# Mutational analysis of a minibinder against a DUF3795 domain-containing protein

Target sequence: MKAKVTRPGAMAMKRELVAPCGMNCNLCSWVVDPSKPGCLGCRPRGRGCIHKKGLCRKLAKQEIDFCYKCDQFPCASLLLVEKRYVKTHNYSFVENLDYIRRRGMPAFLRRETKRYSCPSCAKLLTVHSDICPHCRQRHNRKERR

Starting binder sequence: PPFRPLFGGMDFDEMYDFMMDMMMERFFKRFNYDGLSSSEQEKLVKMMERMEDELEEFFEELEEFYDYFFQ

Predicted structure:
């Protein structure tokens, strides 16, 4: 019996757009929404990278590539951003990093694609808004599982 | 009717997130966060937490006010 070909959905997201802090920049409105100014993501030194630009020495010196590899994980500065994103967007960086550590990046990207594909147009949603940036249909982001 | 974006295509949630990210970057850079002691780091983070909570309440009130005028 031939092995089944891997699902193509996980290959649409770029692994380098998953930030060291656990933010999935593939789902950032500044990356995904063509009406926004644009962002290259936190690893290529895009806008909104809280830990990249000298705010965390270990990340700036590339001593670690994900915060879950830090002996201080989860550190106080990460938990500050974590609290806000959980409260405002129902999106946990710490849970993302734990999932990546346990299940690997390909499994994480498949999960994110399943959770954040627009049911109306199949393009990527954003964690920052209930409105699909492509078809403009409203989808409650707090009901995403 | 759908709300229009207020500031360069940002809604209130996006504007709040943008401001909090910018303030965190500026405060952590200004105080050299990575060079602080653990107790100083905790204090700065707690002050940032309080500020974020209060500004979240302000943005919620602002959004309600906007909705009242532009429904």

The site on the target combined a nonpolar surface, including W30, L55 and L80, with basic residues such as K36, K83, R84, K87 and R141. The 71-residue binder met it with two helices and adjoining loops. All structures and binding outcomes here were computed, and none was measured. Each trial mutated the binder and was compared with the parent, the best design up to that point.

## Trial 1: V45I+E52Q

Both mutations lay in helix 2, where V45 touched target A76 and L80, and E52 rested against L80 while forming a salt bridge with R84. Predicted binding was stronger, and the variant became the parent.

I45 contacted target A76 and S77. Q52 hydrogen-bonded to R84 and to the backbone of L80. Unlike a charged carboxylate, an amide can donate a hydrogen bond to a backbone carbonyl, which may have suited this spot, although the two mutations were not tested separately.

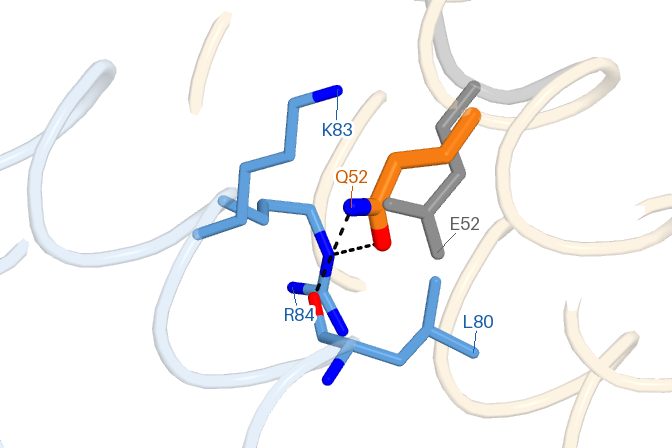
E52Q beside target L80, K83 and R84, with the old side chain in gray, the new one in orange and target residues in blue. These views use one predicted model apiece and draw its polar contacts as dashes; the discussion ignores those that don't recur across predictions.

## Trial 2: M10E+F28W

Loop residue M10 only grazed target K36, while F28 in helix 1 lay against L55 and S77. Computed binding went down sharply, and the parent was kept.

W28 additionally reached target I50 and L80, and E10 made faint contact with S129 and I131. However, the binder moved on the target and lost the hydrogen bond from its G9 backbone to K36. The bulkier ring may have displaced it, but the new charge could also have contributed.

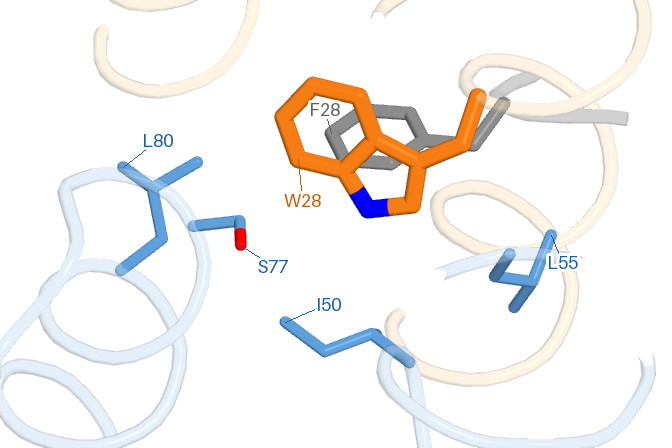
F28W with target I50, L55, S77 and L80.

## Trial 3: D34L

D34, in the loop between the helices, leaned against target R57. The leucine variant was predicted to bind more tightly and was carried forward.

L34 settled against target L55 and C56, and farther away binder D11 gained a hydrogen bond to S129. Leucine probably helped by covering nonpolar surface that aspartate suited poorly.

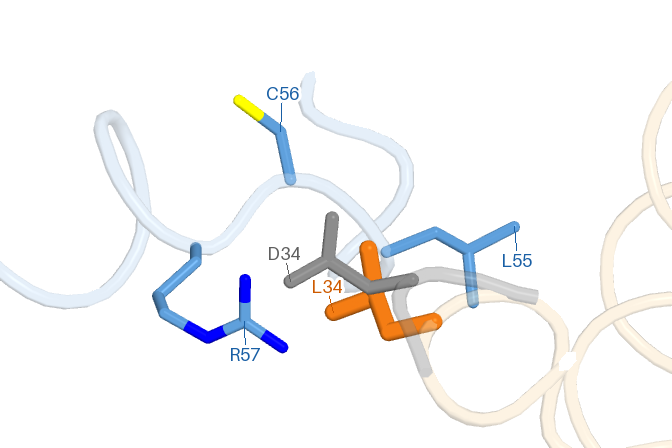
D34L with target L55, C56 and R57.

## Trial 4: M10F+M48L+D53N

In the new parent, M10 contacted target W30 and K36. In helix 2, M48 brushed L80 and D53 formed a salt bridge with K83. The variant was far inferior by the score and was dropped.

F10 found no lasting partner, and neighboring G9 and D11 lost their hydrogen bonds to the target. L48 remained marginal, while N53 held K83 through a hydrogen bond alone. The loosened loop and the missing charge pair were both plausible causes.

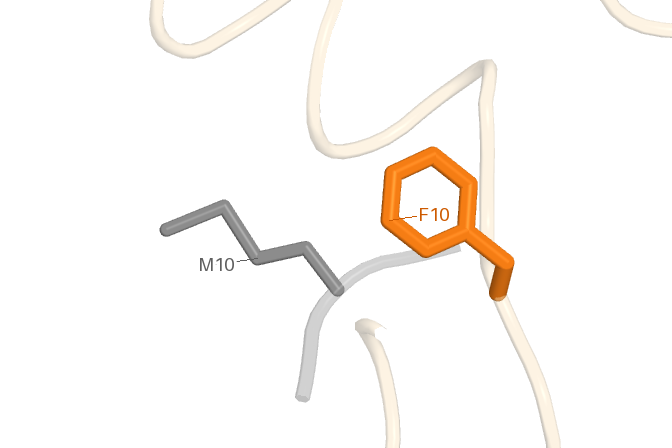
M10F, with the old binder laid onto the new pose and no target residue near enough to draw.

## Trial 5: Y16M+F18Y+E56I

In helix 1, Y16 touched target R84 and T88, and F18 touched W30. E56 in helix 2 formed a salt bridge with K87. Computed binding went up, and all three mutations entered the parent.

M16 and Y18 kept their predecessors' partners. I56 gave up the salt bridge but lay across target R84, K87 and T88. Arginine and lysine have long hydrocarbon stems, so nonpolar contact may have outweighed the lost charge pair, though no mutation was isolated.

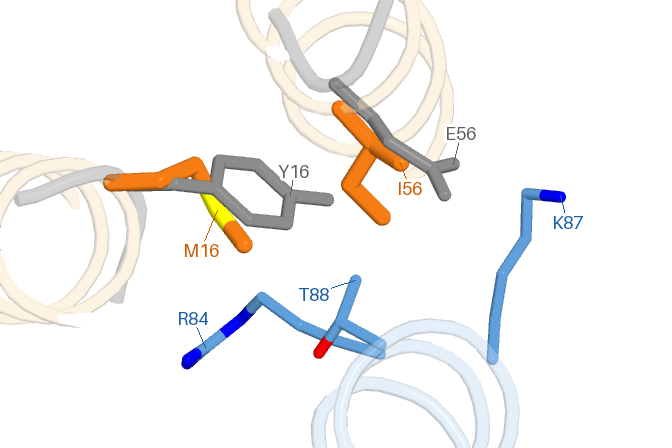
E56I and Y16M with target R84, K87 and T88.

## Trial 6: L6Q+M24Q+E49S

Loop residue L6 had no persistent target contact. M24 in helix 1 sat against target H51 and L80, and E49 in helix 2 touched L80 and paired with K83. Predicted binding was essentially unchanged, so the parent stayed.

Q6 remained free, Q24 moved to target K53, and S49 hydrogen-bonded to K83. Binder D21 gained a salt bridge with K53, which may have offset the lost contacts.

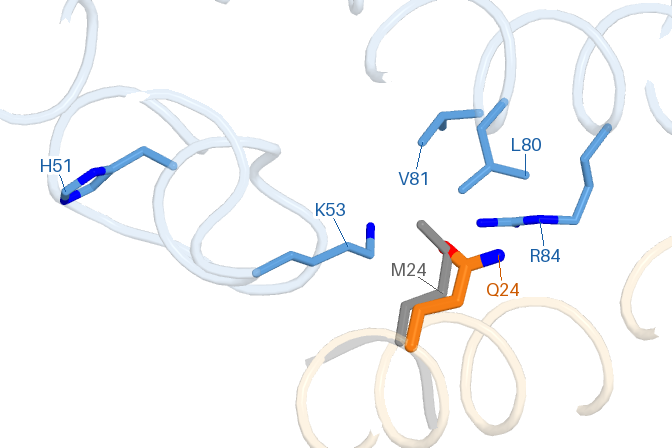
M24Q with target H51, K53, L80, V81 and R84.

## Trial 7: Y33F

Y33, in the loop between the helices, rested on target L55. The variant was level with the parent by the score and was not adopted.

F33 made the same contact, suggesting that the ring did the work and the hydroxyl was dispensable.

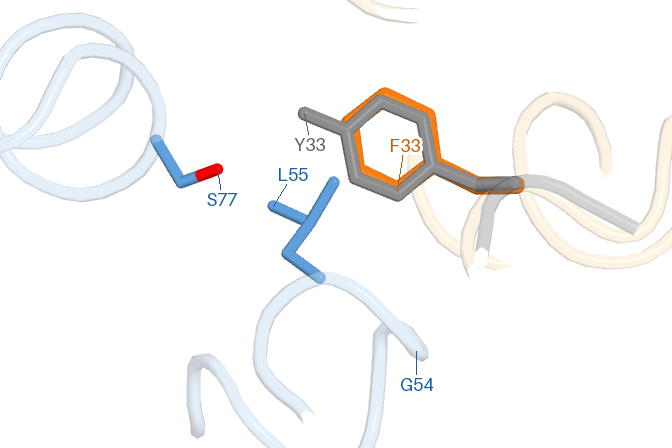
Y33F with target G54, L55 and S77.

## Trial 8: D13N+Y33F

D13 in helix 1 formed a salt bridge with target R141, and Y33 touched L55. The model rated the variant about as likely to bind as the parent, which was retained.

N13 hydrogen-bonded to R141, and F33 stayed on L55. The charge at position 13 appeared expendable, although new contacts from binder D21, M24 and E25 to target K53 may have compensated.

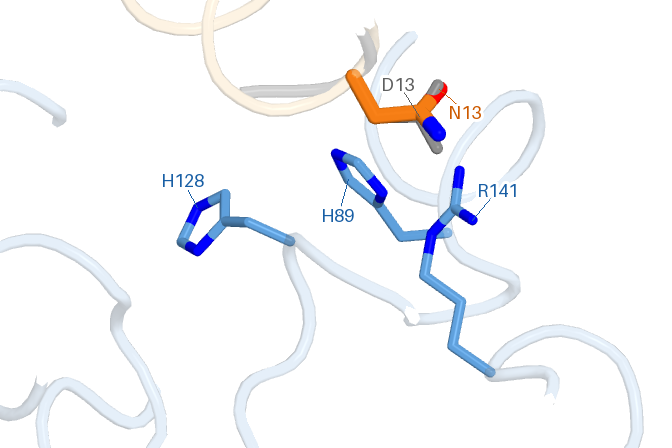
D13N with target H89, H128 and R141.

## Trial 9: D53Y

Binder D53 was paired by charge with target K83. With tyrosine in its place, predicted binding was much weaker, and the mutation was discarded.

Y53 left K83 and only skimmed K87. Binder E14 also lost contact with target S29, W30 and S129. Together with trial 4, this suggested that the negative charge at position 53 helped hold the binder in place.

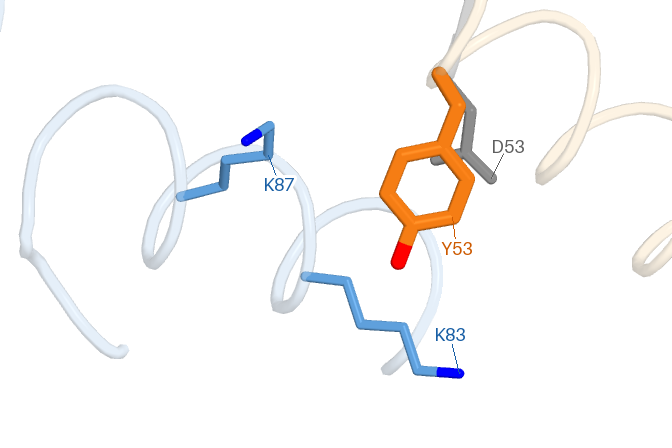
D53Y with target K83 and K87.

## Trial 10: M22H+M24Q

M22 in helix 1 had no regular partner, whereas M24 contacted target H51 and L80. The variant was predicted to bind more weakly and was set aside.

H22 grazed target R47, and Q24 hydrogen-bonded to K53. Binder M10 and E14 lost contacts around target K36, S29 and W30. Removing methionine's nonpolar contact may have carried a cost that was offset in trial 6 but not here.

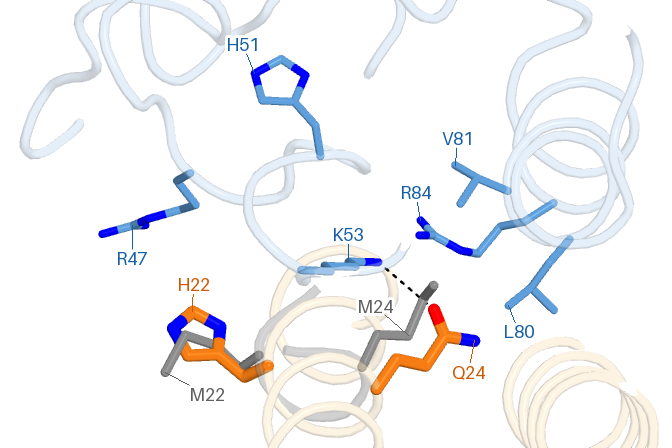
M24Q and M22H with target R47, H51, K53, L80, V81 and R84.

## Trial 11: L6Q+M22H+M24Q

Neither L6 nor M22 engaged the target consistently, while M24 lay on H51 and L80. By the model, this variant was less likely to bind, and the parent remained.

Q6 stayed unengaged, H22 brushed target R47, and Q24 made only faint contact with L80 and R84. Binder M10 slipped off W30 and K36. Glutamine had found different partners in each variant, suggesting that it lacked a settled fit at position 24.

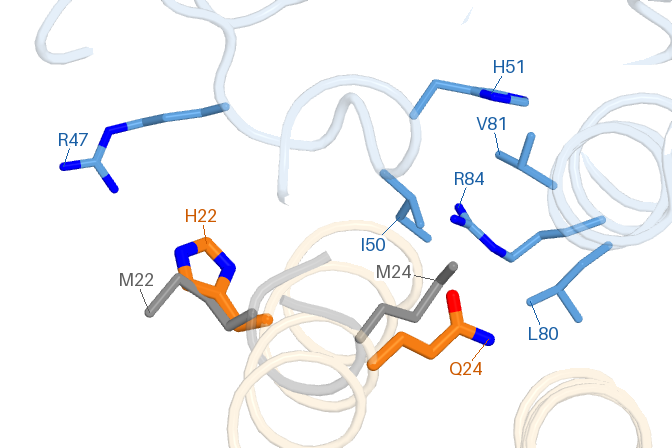
M24Q and M22H with target R47, I50, H51, L80, V81 and R84.

## Trial 12: L6Q+Y33F+F69L

Y33 touched target L55, while L6 and the helix 2 residue F69 had no lasting contacts. Computed binding held about steady, and the mutations were not kept.

F33 preserved the L55 contact, and Q6 and L69 stayed off the target, consistent with an undisturbed interface.

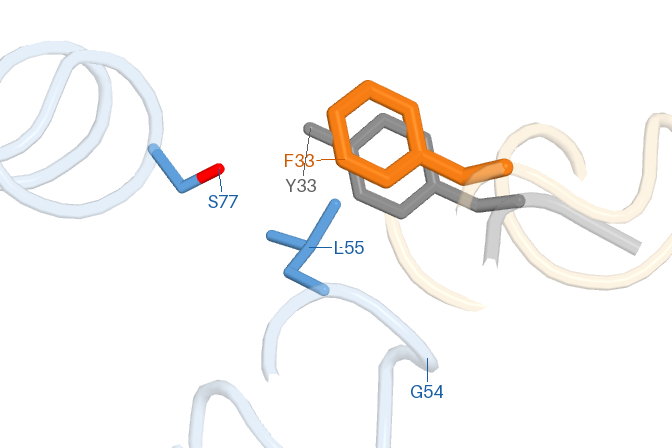
Y33F with target G54, L55 and S77.

## Trial 13: D21Q

D21 in helix 1 formed a salt bridge with target R84. Computed binding went down steeply, so aspartate was retained.

Q21 made no stable target contact, and binder E14 lost touch with W30. The longer, neutral side chain evidently could not replace the charge pair, even though an amide had been accommodated beside the same arginine at position 52.

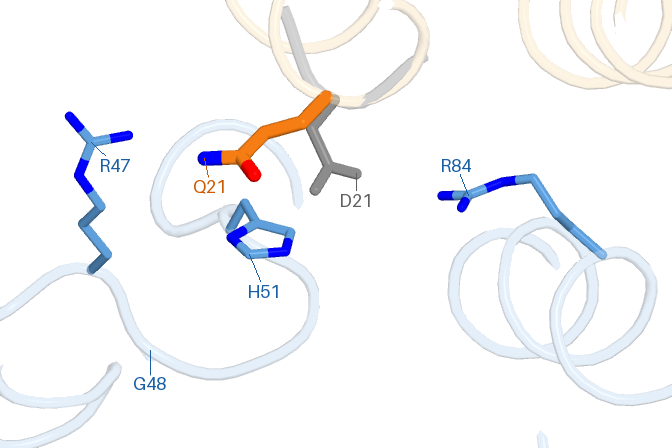
D21Q with target R47, G48, H51 and R84.

## Trial 14: M22H

M22 had no consistent contact with the target. The variant was predicted to bind about as tightly as the parent and was not taken forward.

H22 was equally unengaged. This pointed to M24Q, perhaps in combination with M22H, as the source of the decline in trials 10 and 11.

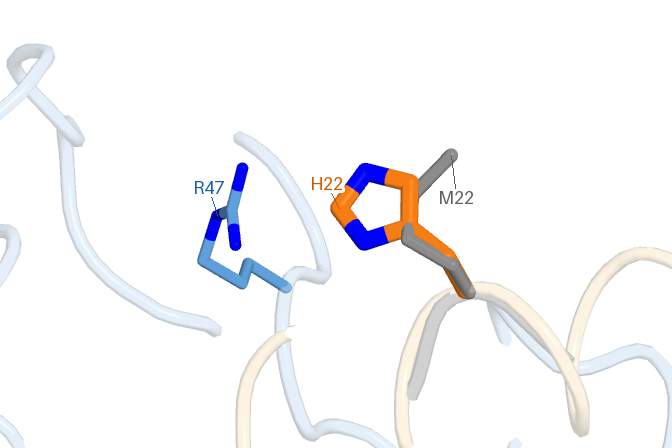
M22H with target R47.

## Trial 15: E25D+I45A+E49K

E25 in helix 1 had no fixed partner, I45 touched target S77, and E49 contacted L80 and formed a salt bridge with K83. The variant was far less likely to bind, by the model, and was rejected.

The binder could not be placed reliably, so its contacts were unknown. Lysine at position 49 might have repelled target K83, and alanine at position 45 might have left a gap, but both explanations were speculative.

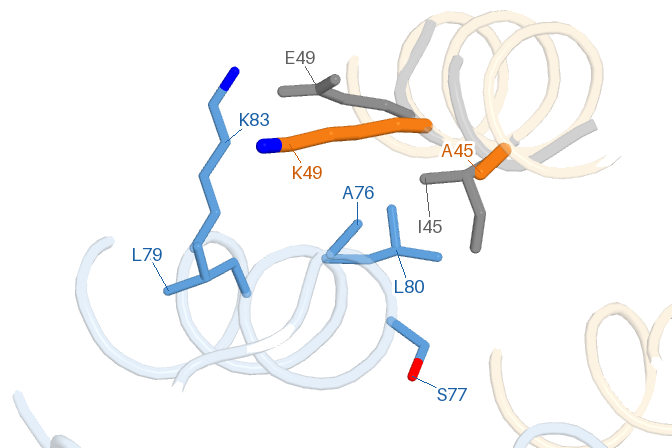
E49K and I45A with target A76, S77, L79, L80 and K83, the variant laid onto the parent's pose.

## Trial 16: D17N+E49D

D17 in helix 1 formed a salt bridge with target R84, hydrogen-bonded to H89 and touched H128. E49 contacted L80 and paired with K83. Predicted binding was weaker, and the parent was kept.

N17 hydrogen-bonded to target R84, T88 and H89, while D49 preserved both of glutamate's interactions. The lost charge pair with R84 was therefore the likelier cause, although D17N was not tested alone.

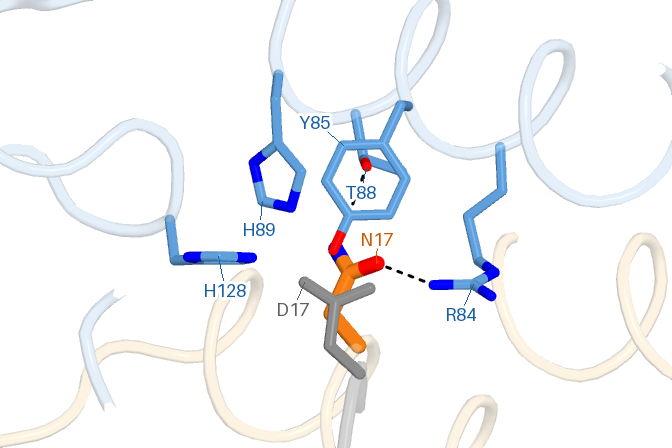
D17N with target R84, Y85, T88, H89 and H128.

## Trial 17: L6Q

L6, in the N-terminal loop, had no enduring target contact. The score scarcely distinguished the variant from the parent, which stayed in place.

Q6 only brushed target R136, consistent with a peripheral position.

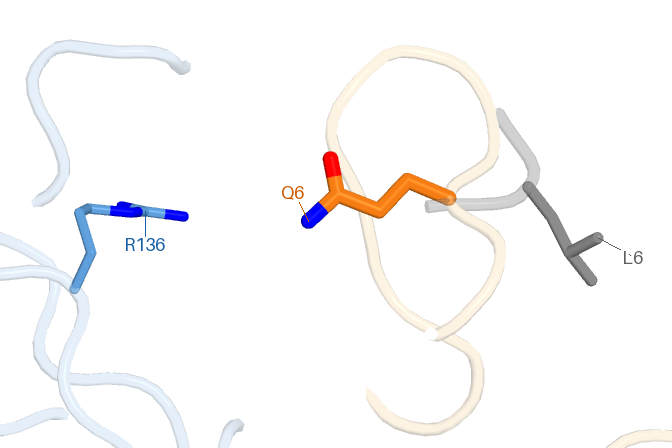
L6Q with target R136.

## Best design and interface requirements

The best design came from trial 5 and carried Y16M+F18Y+D34L+V45I+E52Q+E56I. It was far superior to the start by the score, and its interface was predicted with confidence.

Final binder sequence: PPFRPLFGGMDFDEMMDYMMDMMMERFFKRFNYLGLSSSEQEKLIKMMERMQDELIEFFEELEEFYDYFFQ

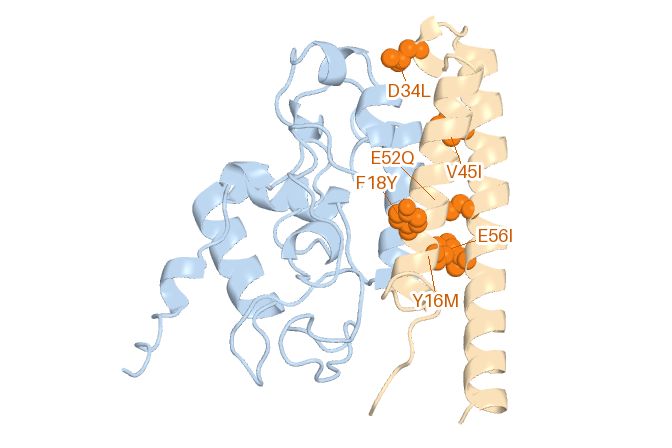
The final complex, with the target in pale blue, the binder in pale orange and side chains that differ from the start as orange spheres.

The predictions favored selected acidic residues facing the target's basic ones. Binder D21 against R84 and D53 against K83 had the clearest support, followed by D17 against R84. Not every charge was needed: neutral residues were tolerated at positions 13 and 49, and Q52 and I56 arrived in improved variants.

Elsewhere, the model favored nonpolar coverage, most clearly with leucine at binder position 34 against target L55 and C56. The best design also placed M24 and F28 against L80, I45 against S77, M10 and Y18 against W30, and M16 and I56 against R84 and T88. Either aromatic ring tested served at position 33, and positions 6, 22 and 69 tolerated substitution.

The main changes to avoid were those that removed the charge at binder position 21 or 53. D17N, M24Q, F28W, I45A, E49K and replacements of M10 also warranted caution, although they were tested only in combinations.